# Designing a minibinder for a DUF86 domain-containing protein

How can a small binder cover oily side chains while also satisfying exposed backbone and charged groups nearby? That is the problem posed by this site on a DUF86 domain-containing protein, where helices lie beside a short strand and loops. Every structure and binding outcome here is computed rather than measured.

Target: MFLSQVFNSLNISVQKKVVAELLEMNHKTKEYGLVLTPDDVQNMMAVRNKVLHDYGRVELGIEVTKEIMEVFCTSPYIHEENYASTLNELHEIFYYLRNETEDRIGDSKLIHMIKDYFDHDCAGSLELLKSRLEEFAEKFRRDSLLRDSLFEGDDQHWNRRT

Starting binder: MRIIIKDFRIRYFDQDYYIDIYRDVDDDDDDDRPEAEIEAAVDDEGDLLILITFDDDVDDVEVEVDPDDPEVEVEIDENTIKIKLKPKR

The two are predicted to dock like this:
């Protein structure tokens, strides 16, 4: 049996490193007027971990979060007032879409697809973004040519499950 | 027959680990799949520690970890499954 106290101590140490690393992203995003507080970062990670947990997933790295922050800090629709809340919503949207596309599309490609929808078709509306991505997910499920054209998953893993 | 009762993916940086948990059942009408929670952490030696906790006993299951590695350690005790992995860093 794992020692529960050791496991909890290790989790606390990893969390502090993650928060510190994400706060360093402020050096880049403040050029766009976008800054997160330590509480903002902690809440964002709590949202990410909750969404992942609901899908039976764990991510110990922060590569997705860092890329979301980097890609979206250039959006004309993100401002100081909505930055933290928008990032939280984008994590929920990203993991929803990754789950609905069954991990067949790479994370970076998904992030850039979401950004493109957000800035153009959706004009910064998270409500429209969710609607457009639900339509995309339904098309992805029905259209095998679309699935094949976007596939970046591990073929060996998927073949095992069929 | 053998069915998958739970599957998990753990992503550690650019490494993905897939965990499939199987149970033998006599009848596919009895393929009840219990709820489970998963936690993961990295210890001081860089090993990935995974704890899976079910809401019912699972001491009759088989665990497969992909990618396959003989140094993977798996322990099943009543309603918990513990896995220790050595990530390629």
């Amino acid at each position: 049996m794992f020692l529960s106290q050791v496991f909890n101590s290790l989790n606390i140490s990893v969390q502090k490193k993650v928060v510190a690393e994400l706060l360093e992203m402020n050096h880049k995003t403040k050029e766009y007027g976008l800054v997160l507080t330590p509480d903002d970062v902690q809440n964002m990670m709590a949202v990410r971990n909750k969404v992942l947990h609901d899908y039976g997933r764990v991510e110990l790295g922060i590569e997705v979060t860092k890329e979301i922050m980097e890609v979206f800090c250039t959006s004309p629709y993100i401002h100081e007032e909505n930055y933290a809340s928008t990032l939280n919503e984008l994590h929920e949207i990203f993991y929803y879409l990754r789950n609905e596309t069954e991990d067949r599309i790479g994370d970076s490609k998904l992030i850039h697809m979401i950004k493109d929808y957000f800035d153009h078709d959706c004009a910064g509306s998270l409500e429209l973004l969710k609607s457009r991505l639900e339509e995309f997910a339904e098309k992805f499920r029905r259209d095998s040519l679309l699935r094949d054209s976007l596939f970046e998953g591990d073929d060996q893993h998927w073949n095992r499950r069929t | 027959m053998r069915i998958i009762i739970k599957d998990f993916r753990i992503r550690y940086f650019d490494q993905d680990y897939y965990i499939d948990i199987y149970r033998d059942v006599d009848d596919d009408d009895d393929d009840d799949r219990p709820e489970a929670e998963i936690e993961a952490a990295v210890d001081d030696e860089g090993d990935l520690l995974i704890l899976i906790t079910f809401d019912d006993d699972v001491d009759d299951v088989e665990v497969e970890v992909d990618p396959d590695d003989p140094e993977v350690e798996v322990e099943i005790d009543e309603n918990t499954i513990k896995i220790k992995l050595k990530p390629k860093r």

Each trial makes substitutions in the running best, initially this 89-residue binder.

## Trial 1

Q: My colleague thinks the F8P, E37L variant binds more poorly than the running best. Is that the prediction?

A: Yes. Binder Phe8 rests on target Gly56 and binder Glu37 grazes target His53, but the variant finds no reliable placement. Proline lacks a backbone NH and may distort the binder's first strand, which pairs with the target's strand.

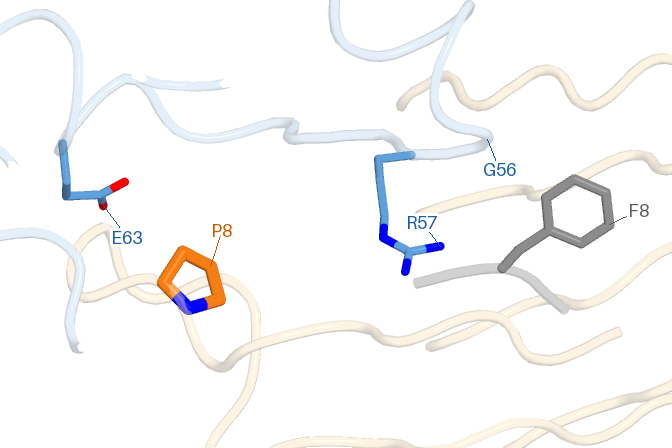
F8P, overlaid on the earlier pose near target Gly56 and Arg57, with the old side chain gray, the new orange and target residues blue. Each close-up shows one of several predicted models, with close polar atoms joined by dashes; the description keeps to bonds found in a majority of the models.

## Trial 2

Q: Do E64L and D66L hurt or help binding?

A: Neither, as modelled. Both binder carboxylates give up salt bridges to target Arg160, which Leu66 now leans against and Leu64 only brushes. Those charge pairs seem dispensable, and the running best stays.

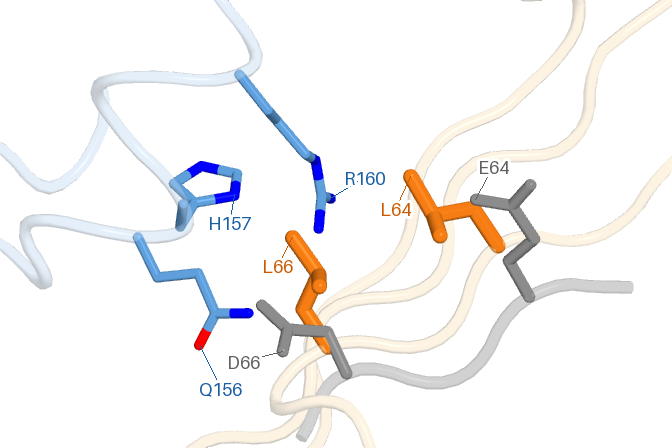
E64L and D66L near target His157 and Arg160.

## Trial 3

Q: How does the A40R, E64Y variant compare with the running best?

A: Its predicted affinity falls short, with no dependable docking. Binder Ala40 sits against target Val58 and Leu60, an oily spot that may not suit a long, charged arginine. Binder Glu64, partner of target Arg160, also changes, so blame is uncertain.

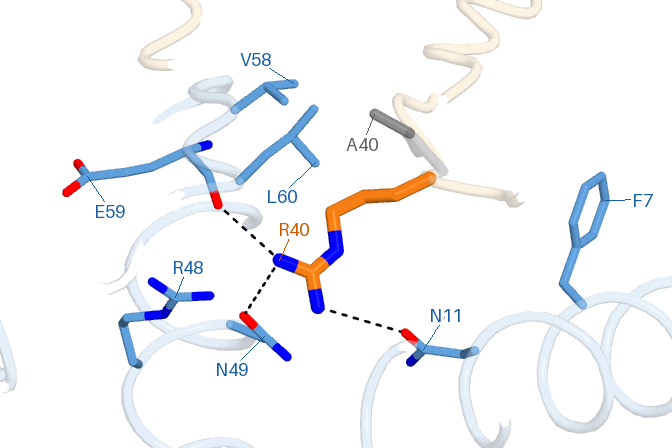
A40R near target Val58 and Leu60.

## Trial 4

Q: Is my colleague right to expect weaker binding from F8N, L49P and E75N?

A: Yes, according to the prediction, which leaves the complex unresolved. Binder Phe8 covers target Gly56, binder Leu49 meets target Phe2 and Phe7, and binder Glu75 skims target Met1. Lost hydrophobic surface or a proline within a strand could each be responsible.

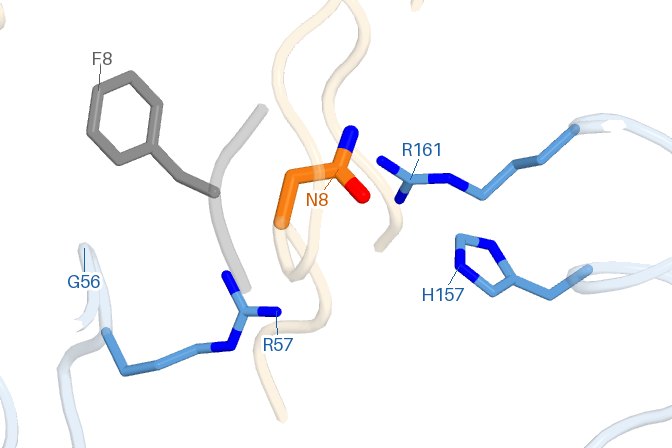
F8N, overlaid on the earlier pose near target Gly56 and Arg57.

## Trial 5

Q: Are R11N and A41M a help or a hindrance?

A: A predicted hindrance, with no clear binding arrangement. Binder Arg11 makes backbone hydrogen bonds to target Val58 and Leu60 and a salt bridge to Asp107. Asparagine lacks its charge and favors strands less, while methionine may crowd target Phe7, which binder Ala41 touches.

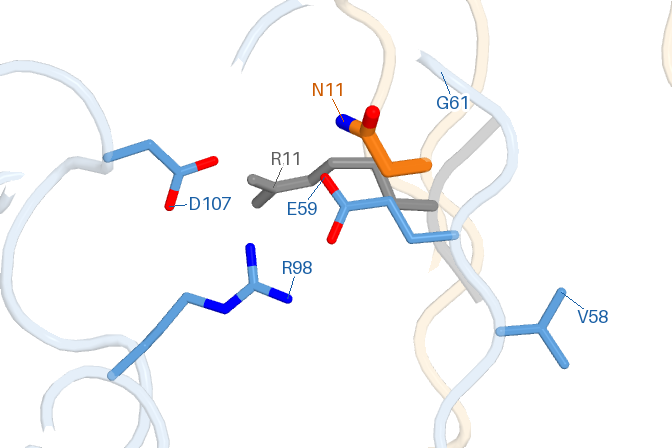
R11N near target Val58, Glu59 and Asp107.

## Trial 6

Q: Where does the I10Q, A41L, E75I variant stand against the running best?

A: Below it in predicted affinity, and its position is uncertain. Binder Ile10 lies against target Val58, where polar glutamine may fit badly. The binder's changes at 41, facing target Phe7, and 75, near target Met1, could also contribute.

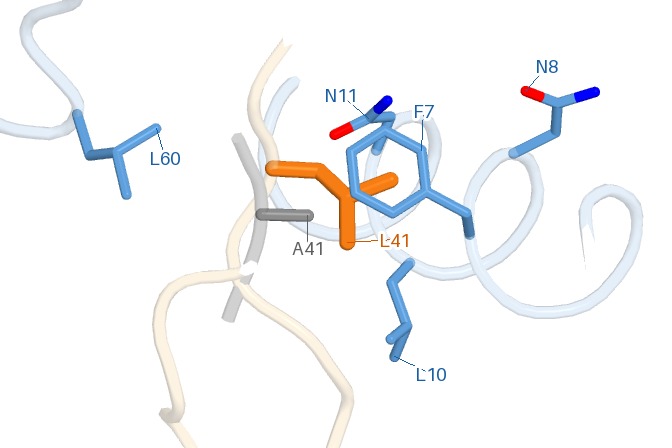
A41L, overlaid on the earlier pose near target Phe7, Leu10 and Asn11.

## Trial 7

Q: My colleague expects R9W with E39N to weaken binding. Do you agree?

A: The prediction does, and offers no trustworthy complex. Binder Arg9 sits near like-charged target Arg57 and Arg98 but forms salt bridges with Glu59 and Asp103, which tryptophan cannot replace. Shortening binder Glu39 may also cost its contact with target Phe7.

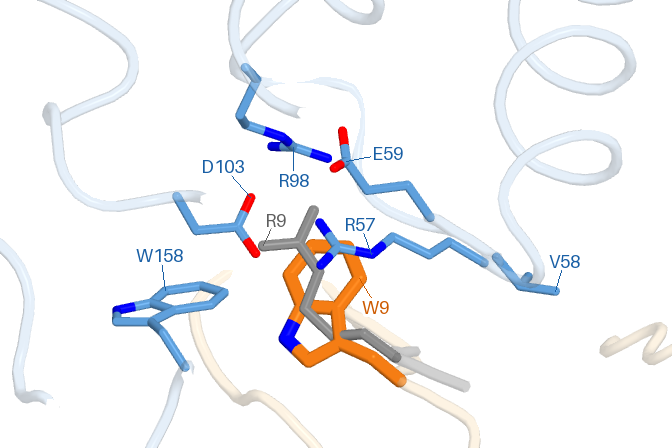
R9W near target Arg57, Glu59 and Asp103.

## Trial 8

Q: Do F8Y and I10Y hurt or help?

A: They hurt predicted binding, and the variant has no settled placement. Binder Phe8, on target Gly56, gains only a hydroxyl. Binder Ile10, on target Val58, trades a branched chain for a broad ring, arguably the greater disturbance.

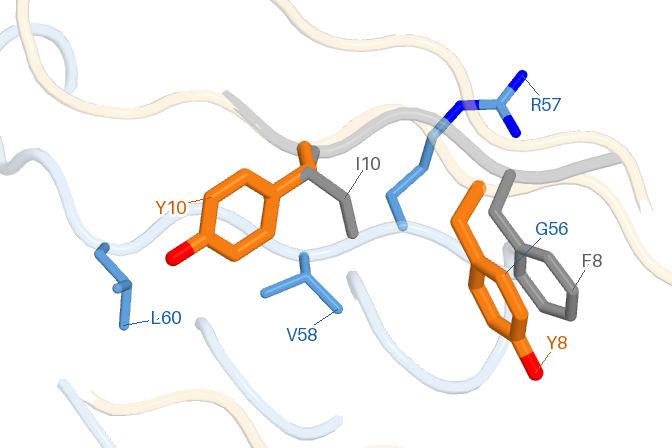
F8Y and I10Y near target Gly56, Val58 and Leu60.

## Trial 9

Q: How does the F8Y, V42W variant compare with the running best?

A: It is a close match in predicted affinity and is not kept. Binder Tyr8 preserves the contact with target Gly56, which points to I10Y as the problem in trial 8. Binder Trp42 presses on target Val14 and Leu60, which valine only grazes, but contacts are lost elsewhere.

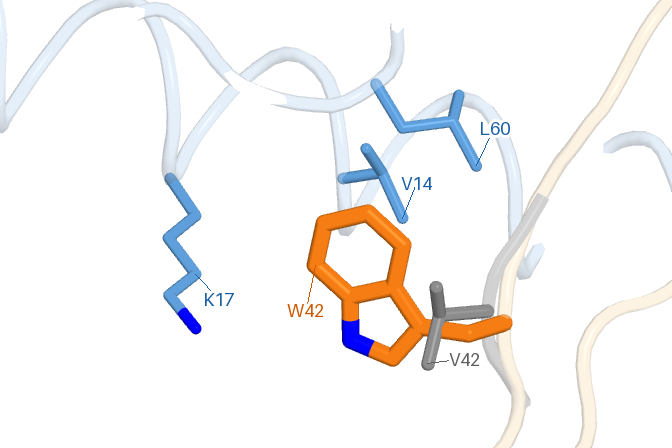
V42W near target Val14, Lys17 and Leu60.

## Trial 10

Q: Is it true, as my colleague thinks, that the A41V, L49Y, K82F variant binds more poorly?

A: No, it is predicted to bind far more strongly and becomes the running best. Binder Val41 keeps alanine's contact with target Phe7 and adds Leu10 and Asn11. Binder Tyr49 lies on target Leu3, Val6 and Leu10, whereas leucine meets Phe2 and Phe7. Binder position 82 shifts from target Met1 and Phe2 to Leu3 and Ser4. Better coverage of this largely oily helix probably explains the gain, though no single substitution can claim it.

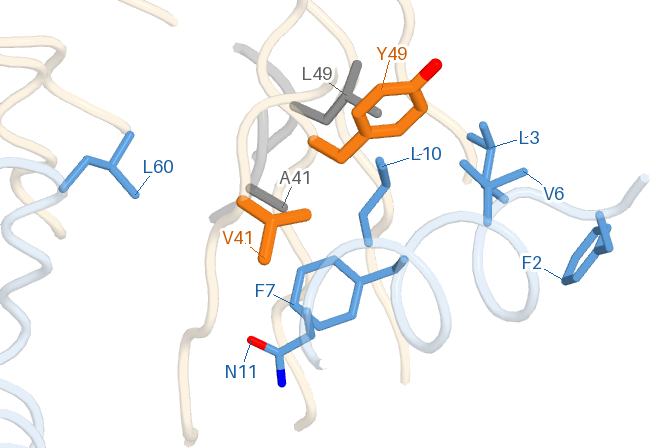
A41V and L49Y near target Leu3, Val6, Phe7 and Leu10.

## Trial 11

Q: Do R11L and L51Y help or hurt?

A: They hurt greatly in the prediction, leaving no credible docking. Leucine cannot reproduce binder Arg11's salt bridge to target Asp107, and tyrosine may be too bulky where binder Leu51 meets target Phe7.

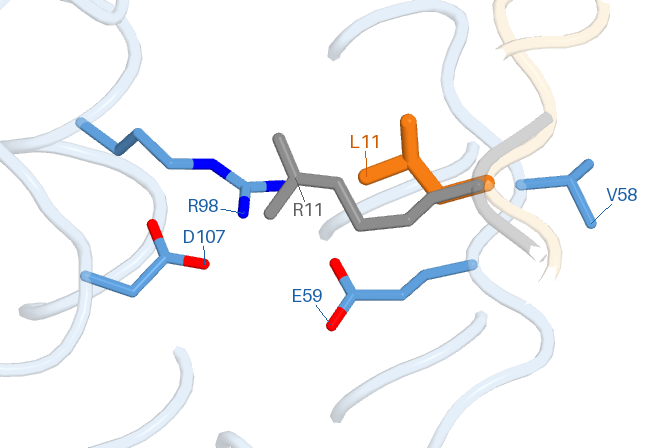
R11L near target Glu59, Arg98 and Asp107.

## Trial 12

Q: How does the F8L, R11L, E75Q variant measure up to the running best?

A: Its predicted affinity falls far short, with the complex undefined. The binder loses its ring over target Gly56 and alters Glu75 beside target Leu3. Sharing R11L with trial 11 makes that substitution the leading suspect, though it is never tested alone.

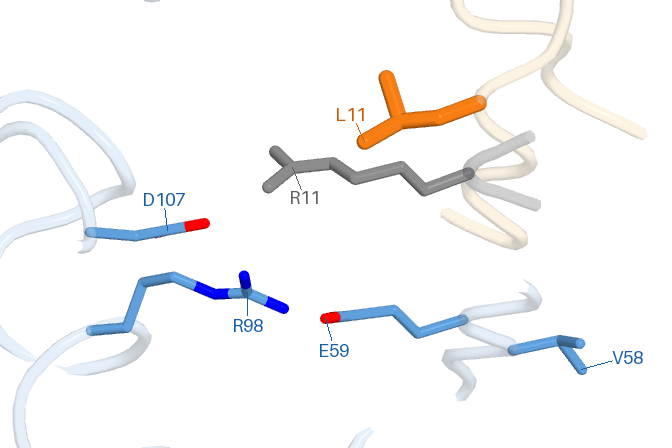
R11L near target Val58, Glu59 and Asp107.

## Trial 13

Q: Would Y18I, I38F and L51M weaken binding, as my colleague suspects?

A: Yes, as modelled. Binder position 18 has no consistent contact either way, and Met51 touches target Phe7 as leucine does. Binder Phe38 retains target Val58 but packs against His53 in place of a backbone hydrogen bond. Binder Arg11 also loses its backbone bond to target Leu60, so looser strand pairing may be the cost.

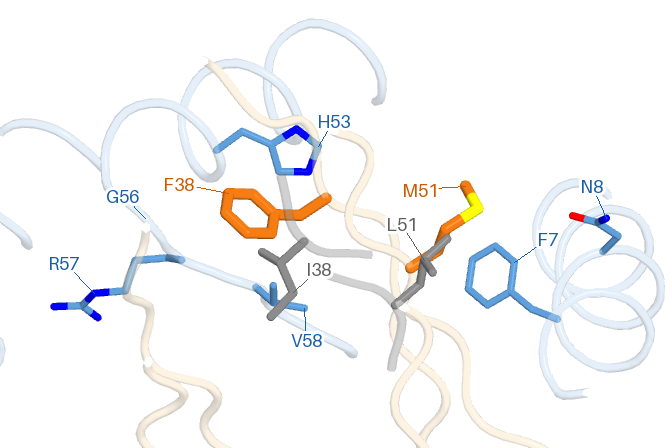
I38F and L51M near target Phe7, His53 and Val58.

## Trial 14

Q: Do F8Y and L51R hurt or help?

A: They help predicted binding, and both enter the running best. Binder Tyr8 stays on target Gly56. Binder Arg51 keeps leucine's contact with target Phe7 and adds a hydrogen bond to Asn8, plausibly because its hydrocarbon stem and polar tip suit this mixed surface. Elsewhere, binder Val41 reaches target Val14.

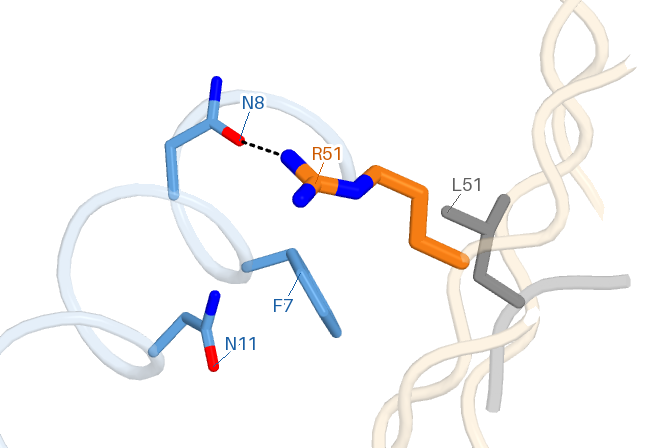
L51R near target Phe7, Asn8 and Asn11.

## Trial 15

Q: How does the V58A, D77E variant compare with the running best?

A: It falls short in predicted affinity. The binder's own residue 58, in a loop, has no lasting target contact before or after. Binder Glu77 gains a hydrogen bond to target Ser4 that aspartate lacks, so the contacts do not explain the decline.

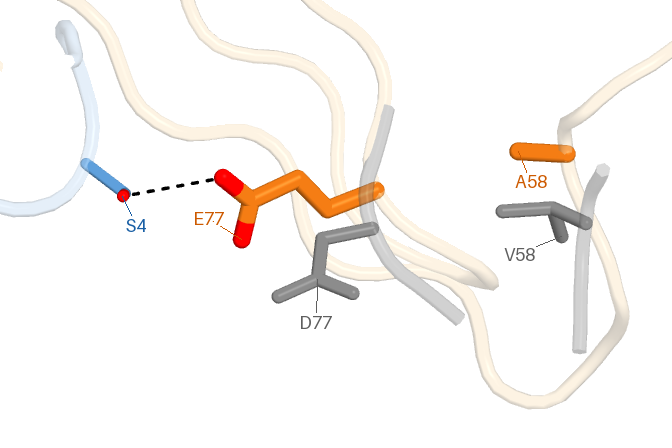
D77E and V58A, with target Ser4.

## Trial 16

Q: My colleague thinks R11Y, Y49G and F82Y make a poorer binder. Is that so?

A: Yes, a far poorer one by prediction, with no convincing placement. Binder Arg11, here paired with target Asp103, loses its charge. Glycine removes binder Tyr49's cover over target Leu3, Val6, Phe7 and Leu10, and binder Phe82 gains a hydroxyl beside the same helix. Any of these could contribute.

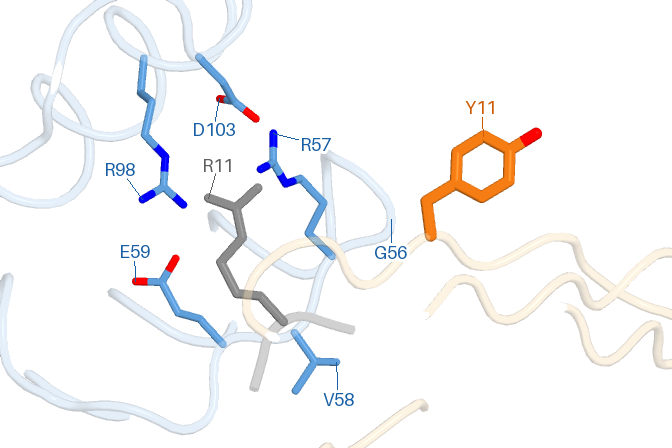
R11Y, overlaid on the earlier pose near target Glu59, Arg98 and Asp103.

## Trial 17

Q: Do E39Q and V42A hurt or help?

A: They help, as computed, and both are carried forward. Binder Gln39 rests on target Phe7, replacing glutamate's hydrogen bond to Asn11, and a neutral amide may sit more easily beside that ring. Binder Ala42, like valine, only skims target Leu10 and Val14. The bond from binder Arg51 to target Asn8 disappears, so it seems inessential.

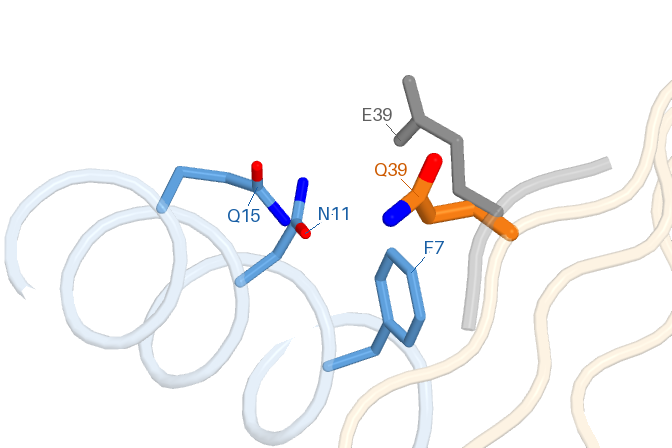
E39Q near target Phe7, Asn11 and Gln15.

## Trial 18

Q: How does the I10L, E73K variant compare with the running best?

A: It matches closely in predicted affinity and is not kept. Binder Leu10 retains target Val58 and adds Leu60, while binder Lys73 settles against target Leu3, which glutamate only brushes. These extra contacts bring no clear benefit.

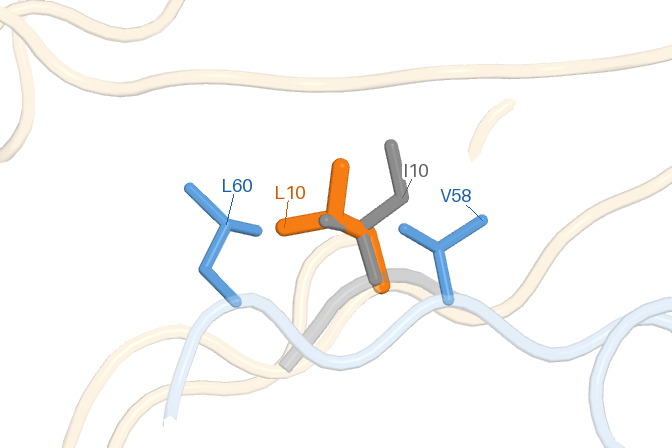
I10L near target Val58 and Leu60.

## What this target wants

The best design comes from trial 17 and carries F8Y, E39Q, A41V, V42A, L49Y, L51R and K82F. It is predicted to bind far better than the start, with a confidently modelled interface.

Final binder: MRIIIKDYRIRYFDQDYYIDIYRDVDDDDDDDRPEAEIQAVADDEGDLYIRITFDDDVDDVEVEVDPDDPEVEVEIDENTIFIKLKPKR

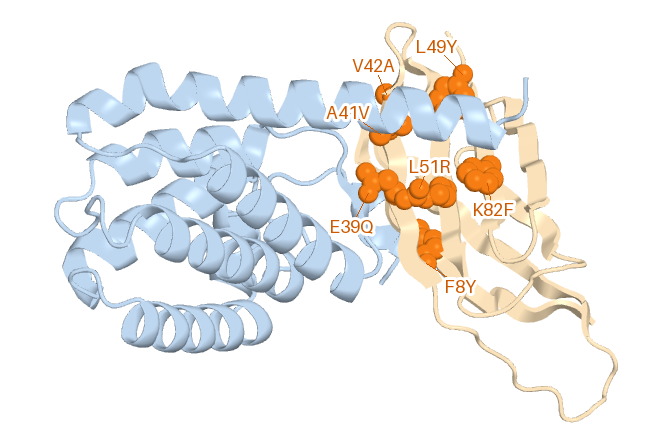
The final complex, with the target pale blue, the binder pale orange and side chains that differ from the start as orange spheres.

The predictions favor a binder strand hydrogen-bonded along target Gly56, Val58 and Leu60. It does best with an aromatic ring at binder position 8, isoleucine or leucine at 10, and arginines at 9 and 11 near the target's acidic residues.

They also favor covering the target helix from Leu3 to Val14 with binder Val41, Tyr49 and Phe82. Binder Gln39 and Arg51 border target Phe7, and small Ala40 sits against target Leu60. Salt bridges to target Arg160 appear optional.

The predictions caution against prolines in the contacting strands, replacing binder Arg9 or Arg11, polar or aromatic residues at binder position 10, and longer side chains than valine at 41. These substitutions all come in combinations, so their individual effects remain inferences.